# Antibody mutations against an HTH arsR-type domain protein

An aspartate in a loop between two strands stood out at this site, where both antibody chains met it. The target was an HTH arsR-type domain-containing protein from Xanthobacteraceae. All structures and effects described here were computed predictions, assessed at the interface and never measured.

Target sequence: MHDPLEPADGSTFYAIAHPLRRAIIDRLRQGDSVVEEMAADLNRSPADIEPHLLLLLRAGLLRSHMDDGGPVWSLVPAGLGEVDRWITPYRPFKLVRMADLQHLVESELRNGR

Starting antibody Fv: VH: QVQLVQSGAEVKKPGSSVKVSCKASGGSLILRSASWVRQAPGQGLEWMGWIFRLLDKRNYAQKFQGRVIITADESSNTAYMELNSLKSEDTAVYYCAKGTGEIQYVGGRRHETFKDIWGQGTMVTVSS VL: DIVLTQTPLSLPVSLGDQASISCRSSQSLLDSNGDNNLHWYLQKPGQSPKLLIYKGSNRYSGVPDRFSGSGSGTDFTLKISRVEAEDLGVYFCSQKDSKQVITFGAGTKLELK

Backbone model:
């Protein structure tokens, strides 16, 4: 029903397009956090951060849990699976296959050379 | 499944201190916050305080200000409640508890779960 | 601090009866999100309290549908449509205010006549 070429709320690609949202993701790689901490670390106000947290949440990239001191945000790395699958065919051959190629070359050298 | 497991029963003399531990185990729950609630025999529930480590915040009920210290150690996944200058009226079962709501989107669908987890309780008896 | 007043303090019933327990708050428990921050617990003898109803009317996981919560602002009610033996015990209402202070009602003992 949806046009696949129309942007949609909750799209992973749309979610990571904004630099601030990527910075939030990078911060949460280091551990769970609260909006006050992330805002301070990113030199922003909590009000600047909160709409981006909600967008990342709806995109499945974060989860939120309420604690006594307020919401705690966590990264859901599996949420980037769509991006990973899309980008994989475009990775340069040497970046993707260097370890495999080295193993193959070493095996060939032991057997023939 | 996640459990909050508390340290064992203690018998204390008036004027001493007690430190009760509460460890989260059996799941992926990181214990960054906890509340402490006590219940004297035959009485109601009495909130003592909570800790929230991410903001380094503690909040104590006024009745316990100056006598209670609540801490948490993320590396051992354990919260602690220390009550000083014990009196006979401090005889009670002490509970740690954690209530949390979790929201996540999977495949565009909103999933919401709530957890309410209480420790088994620790009886502290203060008698001379 | 917010005072929660429960009535009655003791409620004798026969199995199969309807039961109704009231909790009145000294201040409104309706927050800026439209949620009523009033929760109901059951404590059976020798056990820790267990959550039944959160945010005024939402049943906790595994709670039978014979339990219902209603009310808003300062007046809240827990109803049991048909009391069973496993429902006997002491019921507490609880709240956490904007200063993160938690208080409990005095409890209502649901017991057999």
């Amino acid at each position: 029903m949806h046009d696949p070429l129309e942007p949609a709320d909750g799209s992973t690609f749309y979610a990571i397009a904004h630099p601030l949202r990527r910075a939030i993701i990078d911060r949460l790689r280091q551990g769970d956090s609260v909006v006050e901490e992330m805002a301070a670390d990113l030199n922003r106000s909590p009000a600047d951060i909160e709409p981006h947290l909600l967008l990342l949440l709806r995109a499945g990239l974060l989860r939120s849990h309420m604690d006594d001191g307020g919401p705690v945000w966590s990264l859901v790395p599996a949420g980037l699976g769509e991006v990973d699958r899309w980008i994989t065919p475009y990775r340069p051959f040497k970046l993707v296959r260097m370890a495999d190629l080295q193993h193959l070359v070493e095996s060939e050298l032991r057997n023939g050379r | 499944q996640v459990q909050l497991v508390q340290s064992g029963a203690e018998v204390k003399k008036p004027g001493s201190s007690v430190k009760v531990s509460c460890k989260a185990s059996g799941g992926s729950l990181i214990l960054r916050s906890a509340s402490w609630v006590r219940q004297a025999p035959g009485q109601g529930l009495e909130w003592m305080g909570w800790i929230f480590r991410l903001l380094d915040k503690r909040n104590y009920a006024q009745k316990f200000q100056g006598r209670v210290i609540i801490t948490a150690d993320e590396s051992s996944n354990t919260a602690y409640m220390e009550l000083n200058s014990l009196k006979s009226e401090d005889t009670a079962v002490y509970y740690c508890a954690k209530g949390t709501g979790e929201i996540q989107y999977v495949g565009g669908r909103r999933h919401e779960t709530f957890k309410d987890i209480w420790g088994q309780g620790t009886m502290v008896t203060v008698s001379s | 601090d917010i005072v929660l007043t429960q009535t009655p303090l003791s409620l004798p019933v026969s199995l199969g009866d309807q039961a109704s327990i009231s909790c009145r708050s000294s201040q409104s428990l309706l927050d800026s999100n439209g949620d009523n921050n009033l929760h109901w617990y059951l404590q059976k003898p020798g056990q820790s309290p267990k959550l039944l109803i959160y945010k005024g009317s939402n049943r906790y996981s595994g709670v039978p549908d014979r339990f219902s919560g209603s009310g808003s602002g300062t007046d809240f009610t827990l109803k049991i449509s048909r009391v069973e033996a496993e429902d006997l015990g002491v019921y507490f209402c609880s709240q956490k205010d904007s200063k993160q202070v938690i208080t409990f009602g005095a409890g209502t003992k649901l017991e057999l006549k």

Numbering is sequential along each chain. The aspartate, target D68, formed a salt bridge with light-chain K96, hydrogen-bonded to heavy-chain S35 and lay against heavy-chain W50. CDR-H3 paired backbone to backbone with target S64 and M66, while CDR-H2 covered target V34 and V72.

Mutant 1. Heavy-chain S35R + G101F + I103L was predicted to impair binding severely. Originally, S35 bonded to target D68, and positions 101 and 103 paired with the target strand. The mutant could not be placed reliably, so crowding by the larger arginine or phenylalanine was only a possible cause.

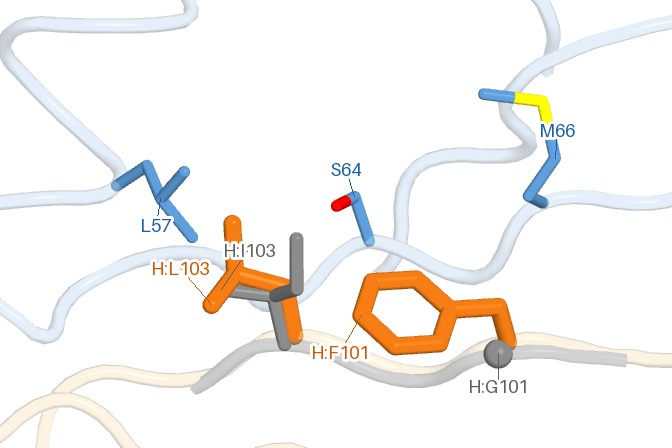
Heavy-chain I103L and G101F beside target L57, S64 and M66, with old side chains gray, new ones orange and target residues blue. Only one of the repeated predictions is pictured each time, with dashes for its possible hydrogen bonds; some don't hold up in repeat predictions, and the text doesn't count them.

Mutant 2. Heavy-chain S33R + T100R + Y105L was expected to reduce affinity sharply. S33 had hydrogen-bonded to target D67, T100 had grazed it, and Y105 had rested on target L57 and R58. No dependable complex emerged. Despite the nearby negative charge, two long arginines may not have fitted.

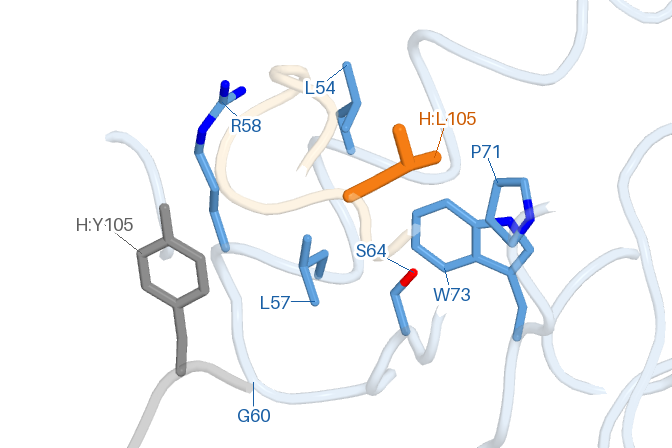
Heavy-chain Y105L near target L57, R58 and G60.

Mutant 3. Heavy-chain G99R + G101T + R109K with light-chain Y60F was predicted to improve binding, and became the working design. T101 kept the backbone bond to target M66. Where glycine had brushed only M66, R99 also reached toward D67 and D68, perhaps complementing their charge without a salt bridge. Positions 109 and 60 made no lasting contact before or after, and no single mutation could be credited.

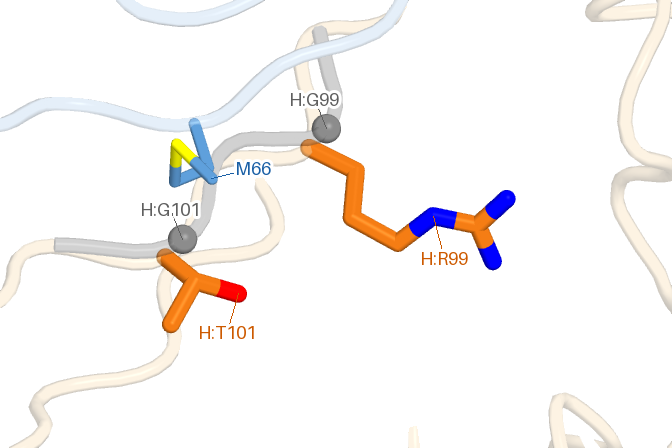
Heavy-chain G101T and G99R beside target M66.

Mutant 4. Heavy-chain S33N + L54Q + L55D + T100F left predicted affinity about level, and was not kept. N33 preserved the bond to target D67, but the leucines' packing on target V34, E36 and V72 faded. The antibody shifted: F100 settled on target H65, and heavy-chain R32 moved its salt bridge from target D32 to E37. Gains may have offset losses.

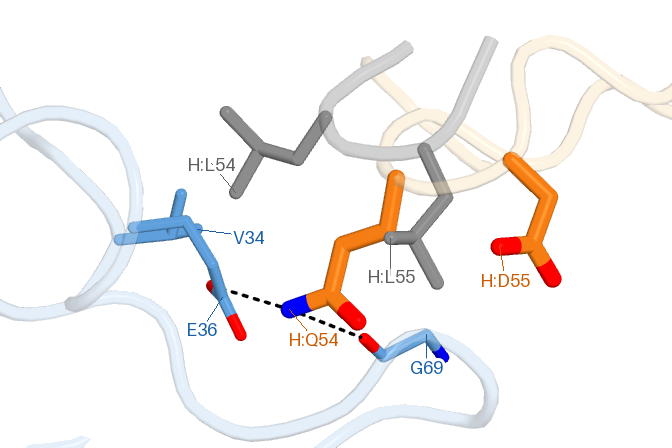
Heavy-chain L54Q and L55D near target V34, E36 and G69.

Mutant 5. With heavy-chain F52P + L55K + I103E and light-chain I102W, the modelled interaction got weaker. Proline gave up the aromatic ring's contacts with target V34, G69 and V72, and K55 left V34 and E36. E103 kept its backbone bond but lost target L57, while W102 lost a faint contact with D68. Reduced hydrophobic packing was a plausible cause.

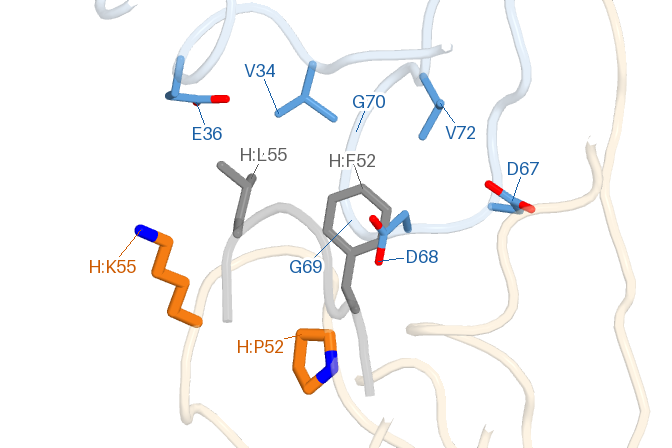
Heavy-chain F52P and L55K near target V34, E36, G69 and V72.

Mutant 6. Heavy-chain L54V + L55N + I103Q was predicted to bind more weakly. The shorter V54 reached target V34 but no longer V72, and N55 merely skimmed E36. Q103 retained both the L57 contact and the S64 backbone bond, which suggested that thinner coverage of the target valines was responsible.

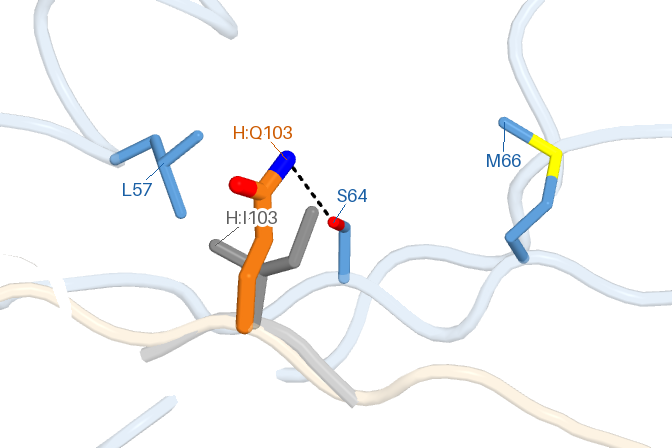
Heavy-chain I103Q beside target L57, S64 and M66.

Mutant 7. Heavy-chain S33A + R53L + R99G + Q104I was expected to hurt binding badly. It removed the hydroxyl that bonded to target D67, two positive charges and the glutamine lying on target R63. Polar complementarity may have suffered, but the new arrangement was too uncertain to tell.

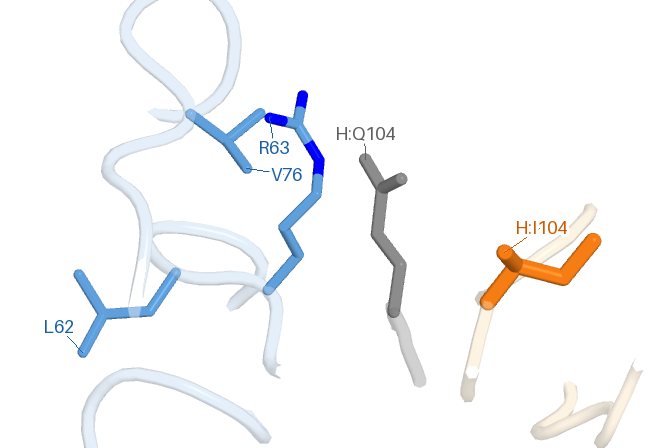
Heavy-chain Q104I near target L62, R63 and V76.

Mutant 8. Heavy-chain L54Y + T101Y + Y105L made the modelled interaction much weaker. Rings replaced smaller side chains beside target V34 and M66, while the ring against L57 and R58 was removed. Without a trustworthy structure, contacts could not explain the drop.

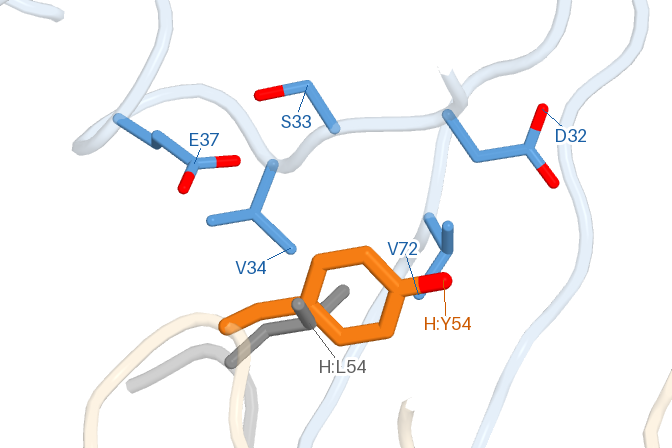
Heavy-chain L54Y near target V34, E37 and V72.

Mutant 9. Heavy-chain S33D + L55H + I103T was predicted to impair binding greatly. A carboxylate replaced the serine bonded to target D67, plausibly causing repulsion, and the side chains on target V34 and L57 became more polar. The antibody's position was left unresolved.

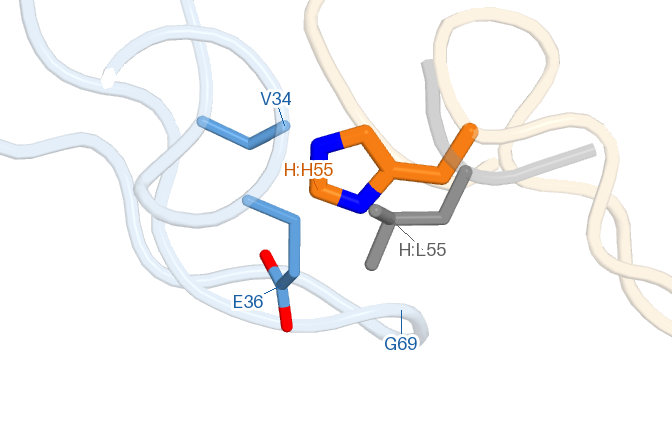
Heavy-chain L55H near target V34, E36 and G69.

Mutant 10. Heavy-chain S33H + L54G + Y105S was expected to reduce affinity. H33 hydrogen-bonded to target D68 instead of D67, and S105 bonded to the backbone of target R58 but lost L57. G54 gave up both target valines. The new polar contacts apparently did not repay the lost nonpolar packing.

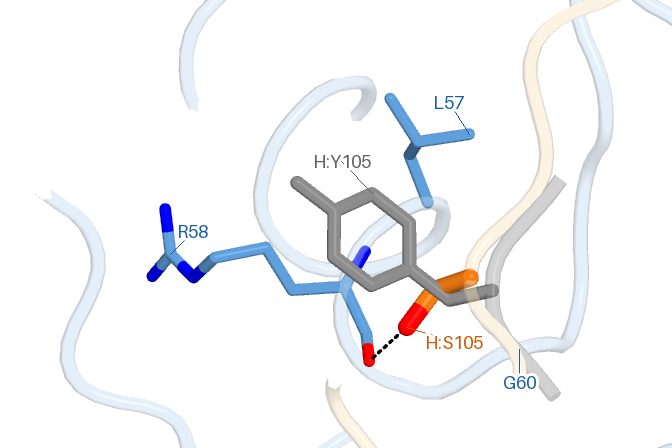
Heavy-chain Y105S beside target L57, R58 and G60.

Mutant 11. Heavy-chain E102P + I103V + Y105W with light-chain Q100L was predicted to bind far more weakly. E102 had formed a salt bridge with target R63, I103 and Y105 had shared target L57, and Q100 had skirted the D68 loop. Proline may have distorted the paired CDR-H3 strand, though no clear binding mode was available to check.

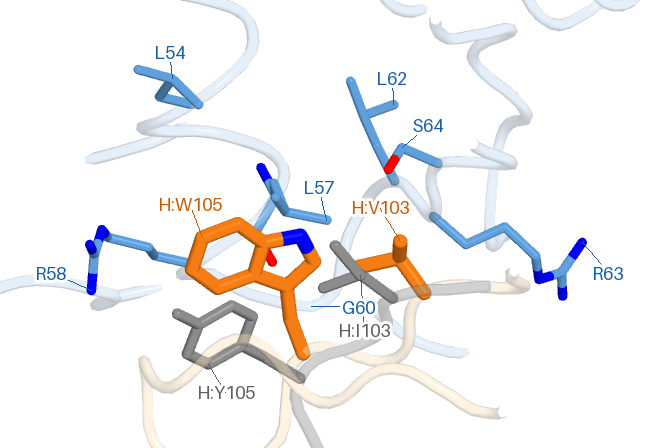
Heavy-chain Y105W and I103V near target L57, R58 and S64.

Mutant 12. Heavy-chain L54Y + L55E + R99V + Y105D was expected to reduce affinity substantially. Y54 kept target V34 but traded V72 for E36 and E37, while E55 put a like charge beside E36. V99 removed a positive charge near the target aspartates, and neither D105 nor heavy-chain I103 held target L57. Repulsion and lost packing probably combined.

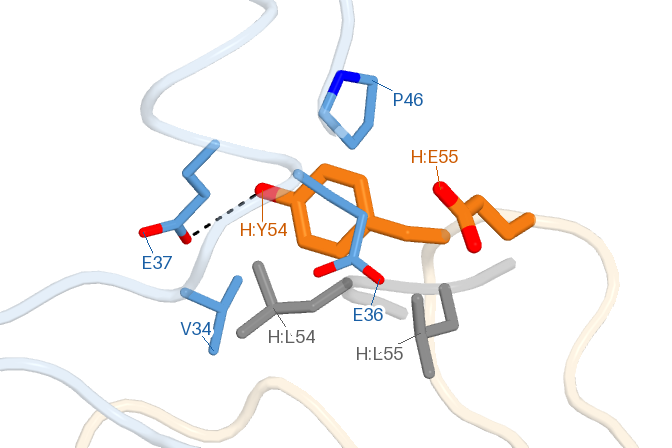
Heavy-chain L54Y and L55E near target V34, E36 and E37.

Mutant 13. Heavy-chain L29S + I30S with light-chain S98Q was expected to enhance affinity, and was carried forward as the working design. None of these positions touched the target consistently, before or after. Nearby, heavy-chain R32 gained packing against target H65 and V72, and heavy-chain S33 against D67. Any benefit seemed indirect, perhaps through a resettled CDR-H1.

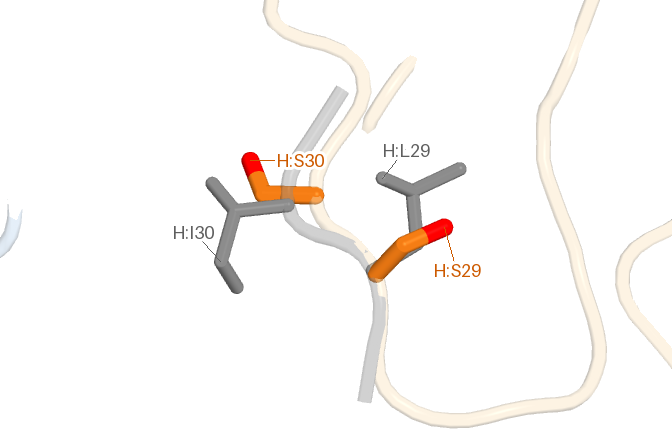
Heavy-chain L29S and I30S, with no target residue close enough to draw.

Mutant 14. Heavy-chain S35H + L55Y + R99K + E102L was predicted to impair binding. H35 kept the bond to target D68, and K99 remained peripheral. Y55 hydrogen-bonded to target E36 but left V34, and L102 added packing on target R63. The contacts that heavy-chain R32 and S33 had just gained disappeared, which may have outweighed the additions.

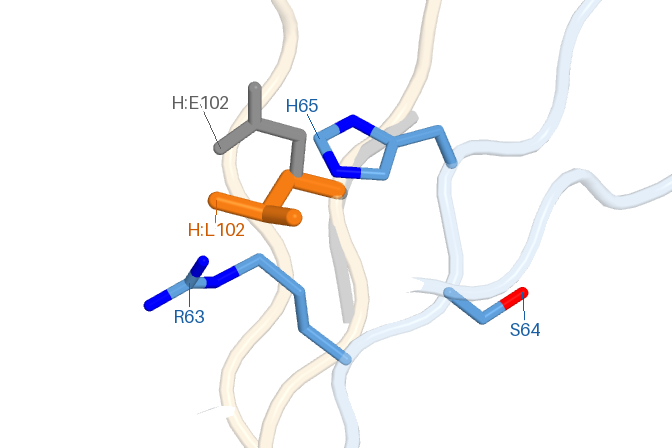
Heavy-chain E102L beside target R63, S64 and H65.

The best design was mutant 13, predicted to bind far more tightly than the start. It carried heavy-chain L29S + I30S + G99R + G101T + R109K and light-chain Y60F + S98Q.

Final sequence: VH: QVQLVQSGAEVKKPGSSVKVSCKASGGSSSLRSASWVRQAPGQGLEWMGWIFRLLDKRNYAQKFQGRVIITADESSNTAYMELNSLKSEDTAVYYCAKRTTEIQYVGGKRHETFKDIWGQGTMVTVSS VL: DIVLTQTPLSLPVSLGDQASISCRSSQSLLDSNGDNNLHWYLQKPGQSPKLLIYKGSNRFSGVPDRFSGSGSGTDFTLKISRVEAEDLGVYFCSQKDQKQVITFGAGTKLELK

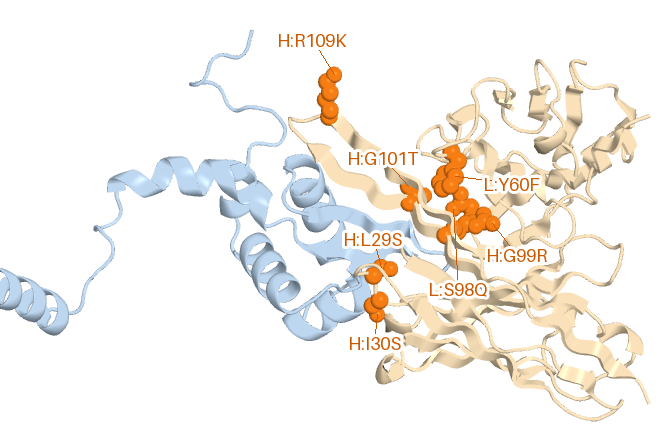
The final complex, with the target pale blue, the antibody pale orange and side chains that differ from the start as orange spheres.

Around target D67 and D68, the predictions favored small hydroxyl side chains at heavy-chain 33, 35 and 100, the ring of heavy-chain W50, and positive charge from heavy-chain R32 and light-chain K96, possibly helped by heavy-chain R99. Over target V34 and V72, they favored hydrophobic heavy-chain F52, L54 and L55, although one shifted mutant broke even without the leucines. Along the target strand, they favored backbone pairing through heavy-chain T101 and I103, polar Q104 against target R63, and I103 and aromatic Y105 covering target L57.

The predictions disfavored mutants that put acids beside target D67 or E36, apart from that shifted case, as well as those with rings at heavy-chain 101, prolines at contact positions, or replacements of heavy-chain I103 or Y105. Mutations always came in groups, so these preferences were inferences. Both predicted gains left the main side-chain contacts in place and changed the residues around them.